The target is muconolactone Delta-isomerase from Pseudomonadota.

Target sequence: MLFLIHFEVTVPADTPTELKEQLRQGEHARAFEFIEAGKLRRIWRPVGTADTCCIWEADSLEELHAAVRSLPLYPYMKLSVTPLVEHPVAVAWKKEHGPMPAF

Starting nanobody, numbered sequentially along the chain: QVQLVESGGGLVQAGGSLRLSCAASGSTDDIFFMGWYRQAPGKERELVAAIYWPSSIIYYADSVKGRFTISRDNAKNTVYLQMNSLKPEDTAVYYCAADVDGGNEKYWGQGTQVTVSS

The predicted pose of the binder on its target:
């Protein structure tokens, strides 16, 4: 199953600089594990923000929840999750032309 | 709701040790952060040590690295601060704090006094 996820991260202003860096480094390392596992499929920054927008693959809501909760910055995140299905246009294109154009 | 109770504070000579405990009760399943803050008279409250889960990230302030150790009980509702090689500048009220998933507020304990005599 695919999910569109938007993350807003707000670290408390009184968080020590070293702790912010530890959390950031842990976040990057954990995200790389999900990329390598084929779970974090795409990741972007919405233009003009410090937010994250991504396409996430998971086999269940429980898997998705556990994965997101394992991110070091999860305590400071606000998330919106949109479950996705294939659009009829994409289904029709594949029947006629083969795979969707690559990114 | 989460309630936090600190214990283990007291008076100790410089070079001595204390072990602080923070027991969490109530709706504890969603706790993802617990930390120890301290506040000396006339100073701002500072984060001394913290532990996150499930990420297992542990933080120590520079002033306590190598002397203090934060740990979590396997029963999952208690964190400890082992304080070794105590110095007079460690004198403060020590507060336990916790963050919960879906909460907007940090929970605080009542504080426990640590006094280190020279």
């Amino acid at each position: 199953m695919l999910f569109l996820i938007h993350f807003e991260v707000t670290v408390p202003a009184d968080t020590p600089t070293e702790l912010k860096e530890q959390l950031r480094q842990g976040e990057h390392a954990r995200a790389f594990e999900f990329i390598e596992a084929g779970k974090l499929r795409r990741i972007w920054r919405p233009v003009g923000t410090a937010d994250t927008c991504c396409i996430w693959e998971a086999d269940s809501l429980e898997e998705l929840h556990a994965a997101v909760r394992s991110l070091p910055l999860y305590p400071y995140m606000k998330l919106s999750v949109t479950p996705l299905v294939e659009h009829p246009v994409a289904v029709a294109w594949k029947k006629e032309h083969g795979p969707m154009p690559a990114f | 709701q989460v309630q936090l109770v600190e214990s283990g504070g007291g008076l100790v000579q410089a070079g001595g040790s204390l072990r602080l405990s923070c027991a969490a009760s109530g709706s504890t399943d969603d706790i993802f952060f617990m930390g120890w803050y301290r506040q000396a008279p006339g100073k701002e409250r500072e984060l001394v040590a913290a532990i996150y889960w499930p990420s297992s990230i542990i933080y120590y302030a520079d002033s306590v690295k190598g002397r203090f150790t934060i740990s979590r009980d396997n029963a999952k509702n208690t964190v400890y601060l082992q304080m070794n090689s105590l110095k007079p500048e460690d004198t403060a009220v020590y507060y336990c704090a916790a963050d919960v998933d879906g909460g907007n507020e940090k929970y605080w304990g009542q504080g426990t006094q640590v006094t280190v005599s020279s």

Every structure and outcome here comes from computational prediction, and none has been measured in an experiment.

## Round 1: position 55

Changing the binder's Ser55 to Ile, in CDR2, is predicted to weaken binding. The serine rests against target Pro72, whereas the isoleucine variant cannot be placed on the target with confidence. A bulky, branched side chain may be too much for this spot. The starting design remains the current lead.

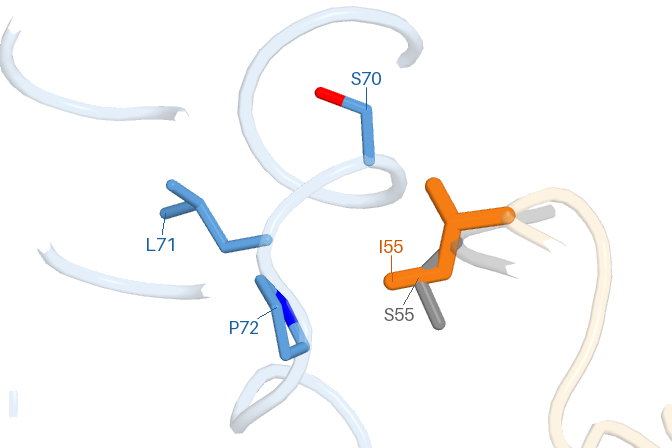
Ser55 to Ile near target Ser70, Leu71 and Pro72, with the old side chain gray, the new one orange and target residues blue. These views use one predicted model apiece and draw its polar contacts as dashes; only those that persist from model to model count as bonds in the text.

## Round 2: position 57

With Ile57 to Thr in CDR2, the nanobody is predicted to bind worse. Isoleucine lies against target Leu23 and Pro72, both nonpolar, and with threonine no reliable pose emerges. The shorter, more polar side chain probably covers this patch less well, and Ile57 stays.

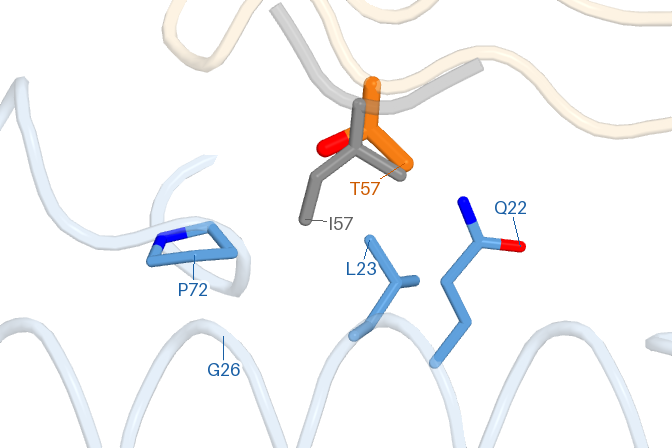
Ile57 to Thr, with target Gln22, Leu23, Gly26 and Pro72.

## Round 3: positions 32, 52 and 101

Phe32 to Met, Tyr52 to Gly and Asp101 to Tyr together leave predicted binding about the same. In CDR1, Met32 adds target Arg69 and Tyr74 to phenylalanine's contact with Pro75. In CDR2, Gly52 gives up tyrosine's packing on target Leu19, Leu23 and Tyr76 and its hydrogen bond to Tyr76. In CDR3, Tyr101 loses the salt bridge to target Arg69 and the hydrogen bond to Tyr74, but packs against Tyr74 and Leu79.

Meanwhile, binder Phe33 reaches target Leu19, and binder Asp99 touches and hydrogen-bonds to Tyr76. These gains may offset the losses. None of the substitutions is kept.

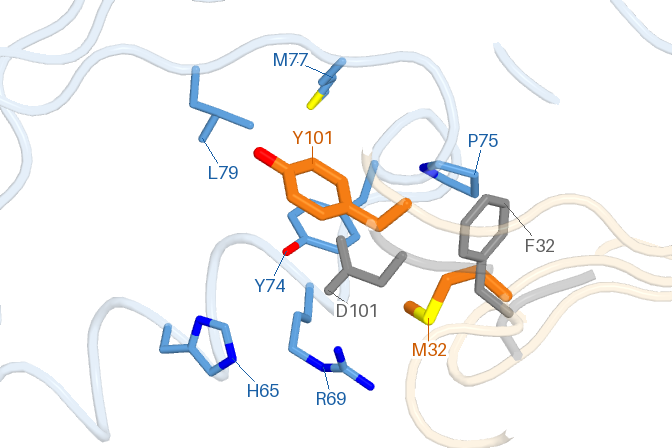
Asp101 to Tyr and Phe32 to Met, with target residues including Arg69, Tyr74, Pro75 and Leu79.

## Round 4: position 52

Tyr52 to Arg is predicted to be severely damaging. The tyrosine spans target Leu19, Leu23 and Tyr76, and the arginine variant has no dependable binding position. A charge probably sits poorly on this largely hydrophobic surface, and a long side chain may also block the compensation seen with glycine.

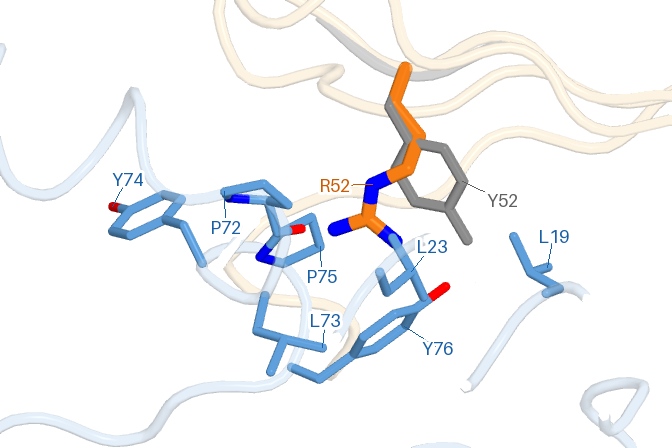
Tyr52 to Arg, laid onto the earlier design's pose, with target residues including Leu19, Leu23, Pro75 and Tyr76.

## Round 5: position 55

Predicted binding is weaker with Ser55 to Tyr. In place of serine's contact with target Pro72, the model offers only an uncertain arrangement of the two chains. An aromatic ring fares like isoleucine here, which suggests limited room beside the proline. The current lead is unchanged.

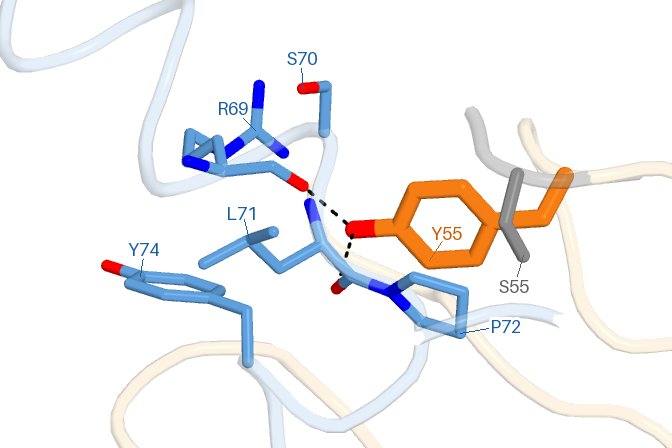
Ser55 to Tyr, with target Arg69, Ser70, Leu71, Pro72 and Tyr74.

## Round 6: position 59

The Tyr59 to Gly variant is predicted to bind much worse. This CDR2 tyrosine covers target Pro16 and Leu19, and without it the model cannot settle on a pose. Glycine removes the packing surface and makes the backbone more flexible, and either could contribute. Tyr59 is retained.

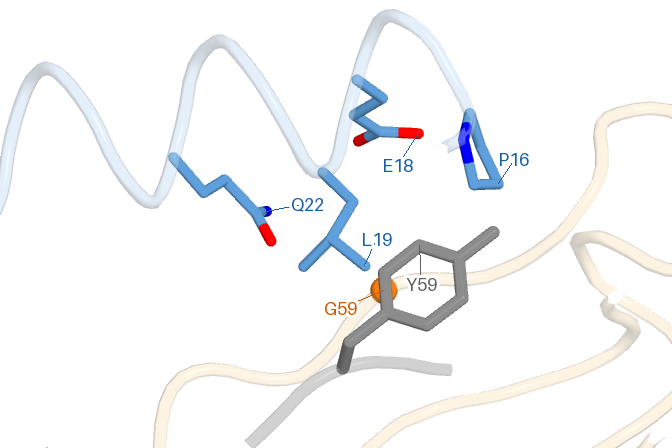
Tyr59 to Gly, with target Pro16, Glu18, Leu19 and Gln22.

## Round 7: position 33

Phe33 to Ile in CDR1 is predicted to be advantageous. The phenylalanine has no consistent contact with the target, while isoleucine nestles against Pro75 and Tyr76. Binder Phe32 also gains contact with target Tyr74, although binder Asp101 loses its salt bridge to Arg69. Better nonpolar packing along this target loop seems to outweigh that loss, and the variant becomes the current lead.

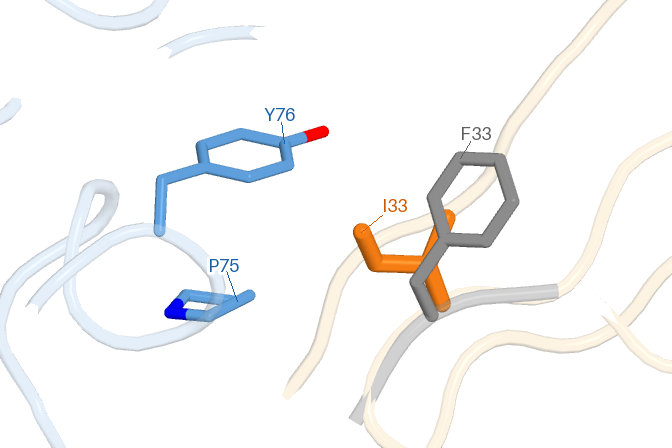
Phe33 to Ile, with target Pro75 and Tyr76.

## Round 8: position 32

Predicted binding is stronger with Phe32 to Leu. Both side chains touch target Arg69, Tyr74 and Pro75, but with leucine the salt bridge from binder Asp101 to Arg69 returns. The smaller residue may preserve the packing while leaving room for the charges to meet. Leu32 joins Ile33 in the current lead.

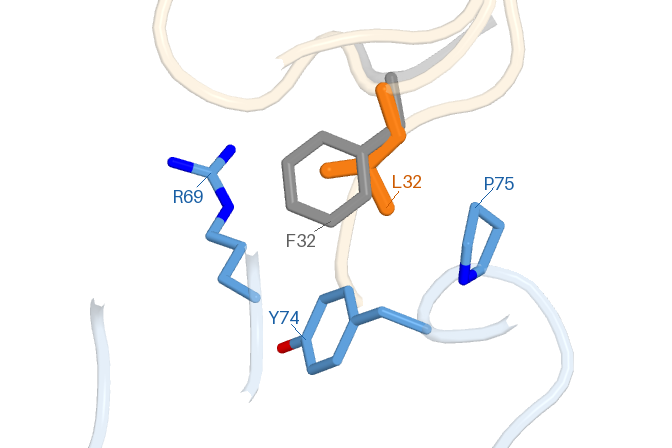
Phe32 to Leu, with target Arg69, Tyr74 and Pro75.

## Round 9: position 32

Leu32 to Arg makes predicted binding far weaker. Leucine's packing on target Arg69, Tyr74 and Pro75 gives way to a positive charge close to Arg69. Binder Tyr52 also loses contact with Pro75, and binder Asp101 loses its hydrogen bond to Tyr74. Repulsion and the loss of a snug nonpolar fit are the likely causes, and Leu32 stays.

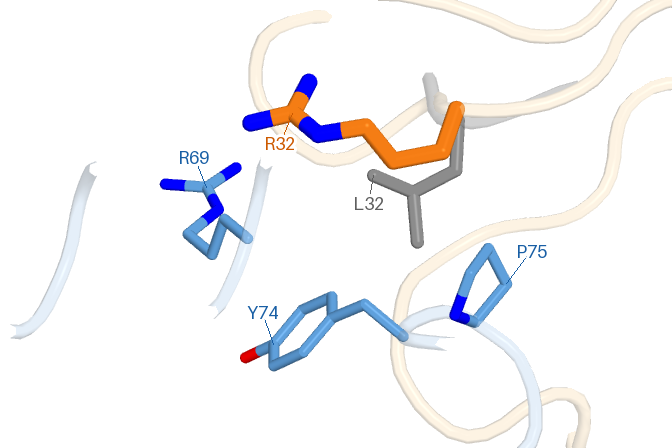
Leu32 to Arg, with target Arg69, Tyr74 and Pro75.

## Round 10: position 31

Ile31 to Trp in CDR1 is predicted to be tolerated, with no clear change. Either residue only grazes target Arg69, so the large ring apparently finds nothing more to pack against. The current lead keeps Ile31.

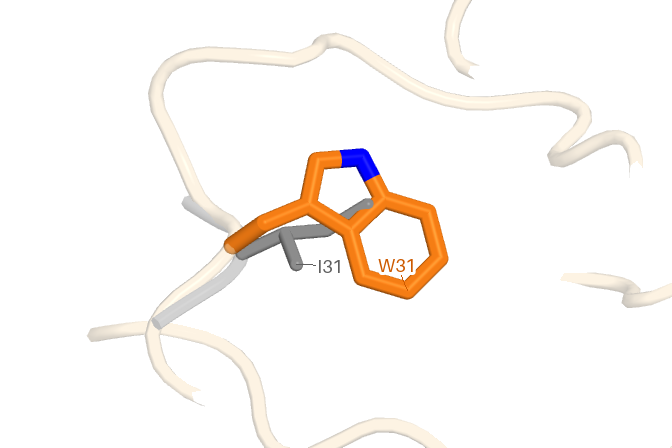
Ile31 to Trp, with no target residue close enough to be drawn.

## Round 11: positions 30, 55 and 101

Combining Asp30 to Ile, Ser55 to Val and Asp101 to Glu is predicted to be highly damaging. Ile30, in CDR1, loses aspartate's marginal contact with target Arg69. Val55 still touches Pro72, and Glu101 preserves the salt bridge to Arg69 along with the hydrogen bond and packing on Tyr74. Such small contact changes do not explain the drop, and the set is discarded.

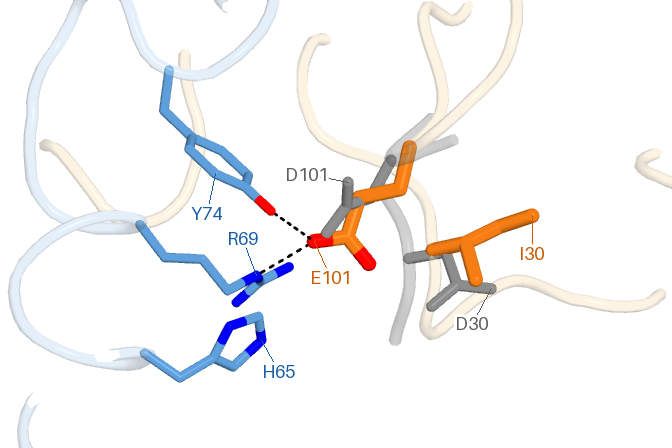
Asp101 to Glu and Asp30 to Ile, with target His65, Arg69 and Tyr74.

## Round 12: position 55

Ser55 to Val on its own is predicted to bind worse. Valine keeps target Pro72 and adds Ser70, but binder Tyr52 comes away from Pro75 and binder Pro54 from Arg69. Even this modest extra bulk may displace CDR2, so Ser55 stays. The penalty is smaller than in round 11, suggesting that valine accounts for only part of that result.

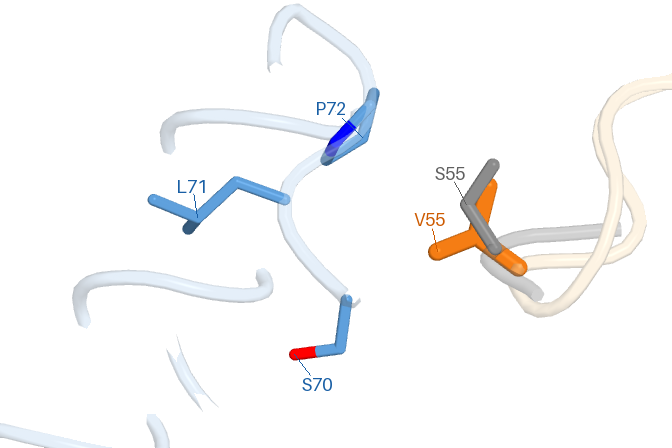
Ser55 to Val, with target Ser70, Leu71 and Pro72.

## Round 13: position 54

Predicted binding is essentially unchanged by Pro54 to Glu in CDR2. Proline touches target Arg69 and Ser70, while glutamate leaves Ser70 and both packs and forms a salt bridge with Arg69. That arginine already pairs with binder Asp101, so another acidic partner may add little. The substitution is not adopted.

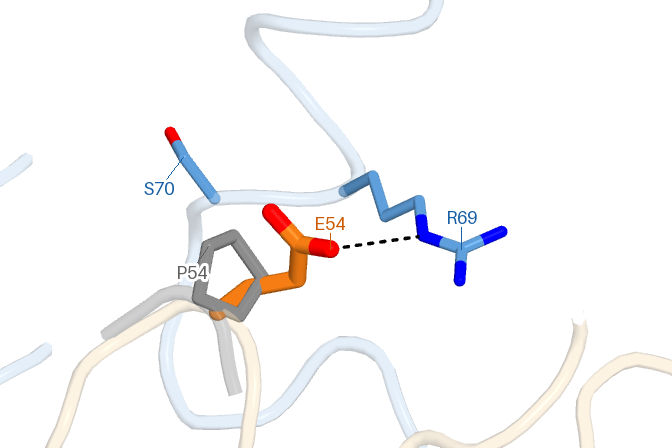
Pro54 to Glu, with target Arg69 and Ser70.

## Round 14: positions 30, 52 and 59

With Asp30 to Tyr, Tyr52 to Ile and Tyr59 to Gln, the design is predicted to bind far worse. Asp30 only brushes target Arg69, but Tyr52 and Tyr59 between them cover Pro16, Leu19, Leu23, Pro75 and Tyr76. The variant yields no trustworthy pose. Losing both rings is a plausible cause, though the effects cannot be separated. The current lead stands.

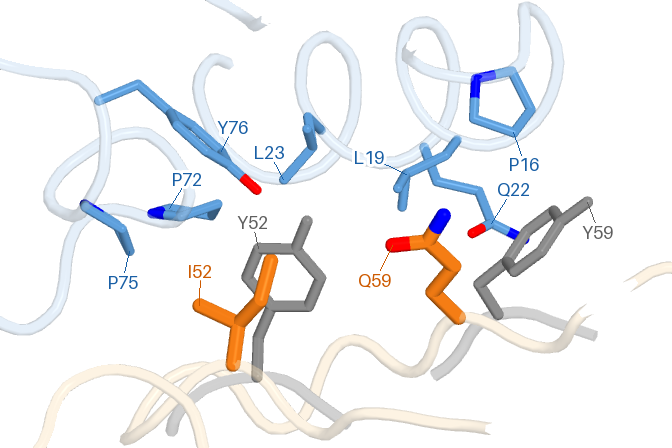
Tyr52 to Ile and Tyr59 to Gln, with target residues including Pro16, Leu19, Leu23 and Tyr76.

## Round 15: positions 54, 56 and 101

With Pro54 to Leu, Ser56 to Pro and Asp101 to Glu, the design is predicted to bind better. Leu54 stays against target Arg69 but lets go of Ser70. Neither residue at position 56 holds a target contact, and Glu101 repeats aspartate's interactions with Arg69 and Tyr74.

The contacts show no obvious source of the gain. Moving the proline might reshape CDR2, or glutamate's longer reach might help, but no substitution can be credited alone. All three enter the current lead.

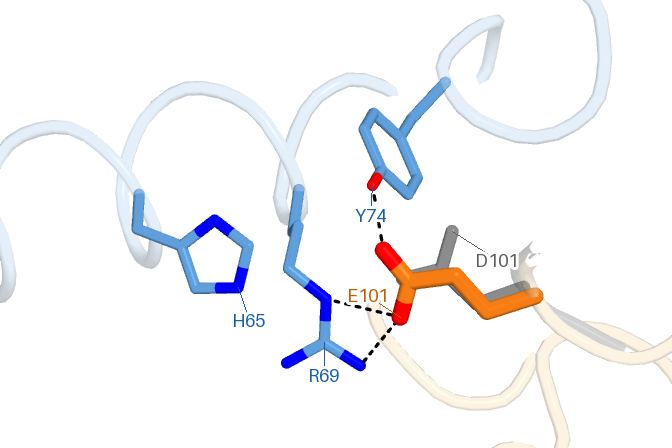
Asp101 to Glu, with target His65, Arg69 and Tyr74.

## Round 16: positions 32, 33 and 106

Leu32 to Phe, Ile33 to Met and Lys106 to Arg together give weaker predicted binding. Position 32 shifts from target Tyr74 and Pro75 to Pro75 and Tyr76, and Met33 loses isoleucine's hold on Pro75 and Tyr76. Arg106 forms a salt bridge with target Asp14, where lysine had no lasting contact.

Elsewhere, binder Tyr59 gains target Glu18, but Tyr52 loses Leu19 and Glu101 stops packing on Tyr74. The new contacts apparently fail to repay the disturbed packing, and the set is dropped.

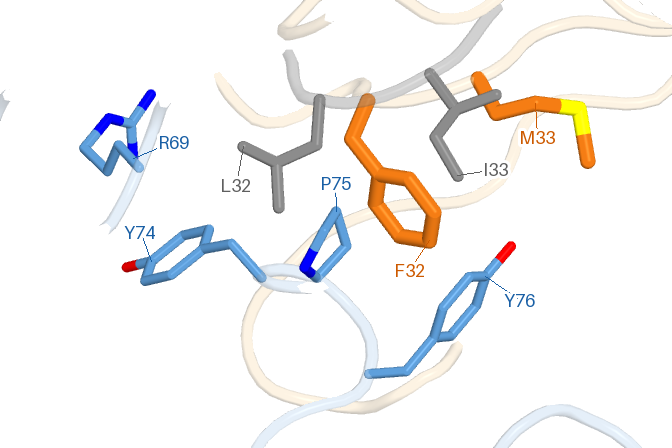
Leu32 to Phe and Ile33 to Met, with target Arg69, Tyr74, Pro75 and Tyr76.

## Round 17: position 52

Predicted binding falls sharply with Tyr52 to Val. Tyrosine packs against target Leu19, Leu23, Pro75 and Tyr76 and hydrogen-bonds to Tyr76, whereas valine scarcely reaches Leu23. Binder Ile57 picks up Gln22, but Ser55 loses Pro72. Valine probably leaves a gap without the compensating contacts seen in round 3. Tyr52 stays.

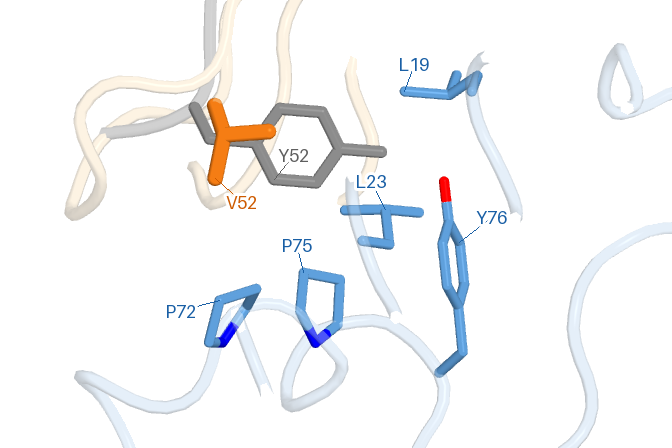
Tyr52 to Val, with target Leu19, Leu23, Pro72, Pro75 and Tyr76.

## Round 18: position 57

Ile57 to Asp is predicted to be very damaging and is not kept. Aspartate still touches target Pro72 but loses isoleucine's contact with Leu23. As with threonine, a shorter, polar side chain seems ill suited to this patch, and partly burying a charge probably adds to the cost.

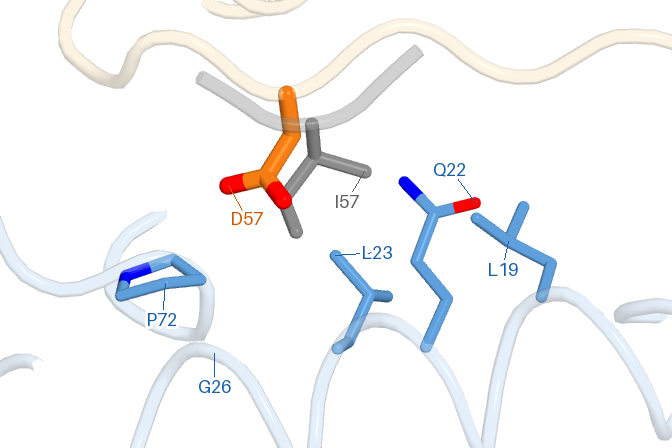
Ile57 to Asp, with target Leu19, Gln22, Leu23, Gly26 and Pro72.

## Round 19: position 32

The Leu32 to Asp variant is predicted to bind much worse. Aspartate keeps leucine's contacts with target Tyr74 and Pro75 and forms a salt bridge with Arg69. However, binder Glu101 loses both its own bridge to Arg69 and its hydrogen bond to Tyr74, and binder Tyr52 stops packing on Tyr76. The acids may compete for the arginine. Since either charge is unfavorable here, the position appears to need a nonpolar residue.

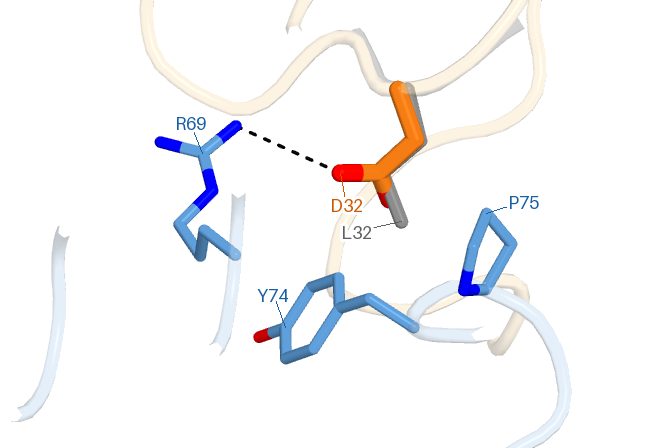
Leu32 to Asp, with target Arg69, Tyr74 and Pro75.

## The final design and the target's preferences

The best design is the lead from round 15, carrying Phe32 to Leu, Phe33 to Ile, Pro54 to Leu, Ser56 to Pro and Asp101 to Glu. It is predicted to bind far better than the starting nanobody, and its interface is modelled with confidence.

Final sequence: QVQLVESGGGLVQAGGSLRLSCAASGSTDDILIMGWYRQAPGKERELVAAIYWLSPIIYYADSVKGRFTISRDNAKNTVYLQMNSLKPEDTAVYYCAADVEGGNEKYWGQGTQVTVSS

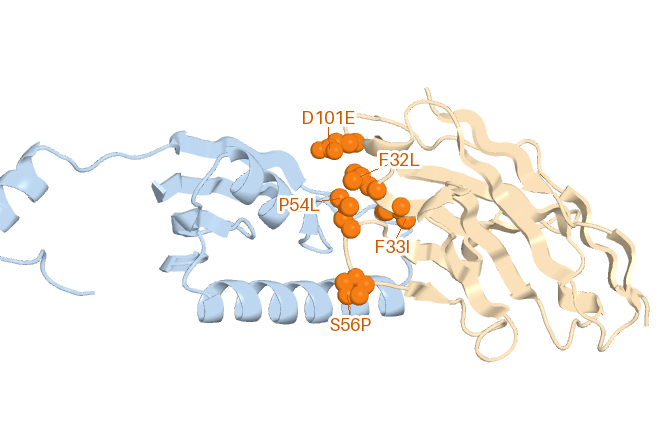
The whole final complex, with the target pale blue, the binder pale orange and side chains that differ from the start as orange spheres.

The predictions favor hydrophobic coverage of target Pro16, helical Leu19 and Leu23, and the loop bearing Pro72, Tyr74, Pro75 and Tyr76. On the binder, that means mid-sized aliphatic residues at 32 and 33, isoleucine at 57, and tyrosines at 52 and 59. Tyr52 bridges helix and loop, and its removal is tolerated only alongside other substitutions and new contacts. Position 55 does best as a small serine.

At the polar edge, the favored designs place an acid at binder position 101 to engage target Arg69 and Tyr74. Leu54, Pro56 and Glu101 are supported only as a set. In the framework, Leu47 touches target Pro16, and Lys65 pairs with target Glu18 while Asp62 puts a like charge nearby, but these positions are untested.

The predictions argue against charges at binder positions 32, 52 and 57, added bulk at 55, and stripping the ring from 59. They show no net gain in the designs that add a new salt bridge, so preserving the nonpolar fit comes first.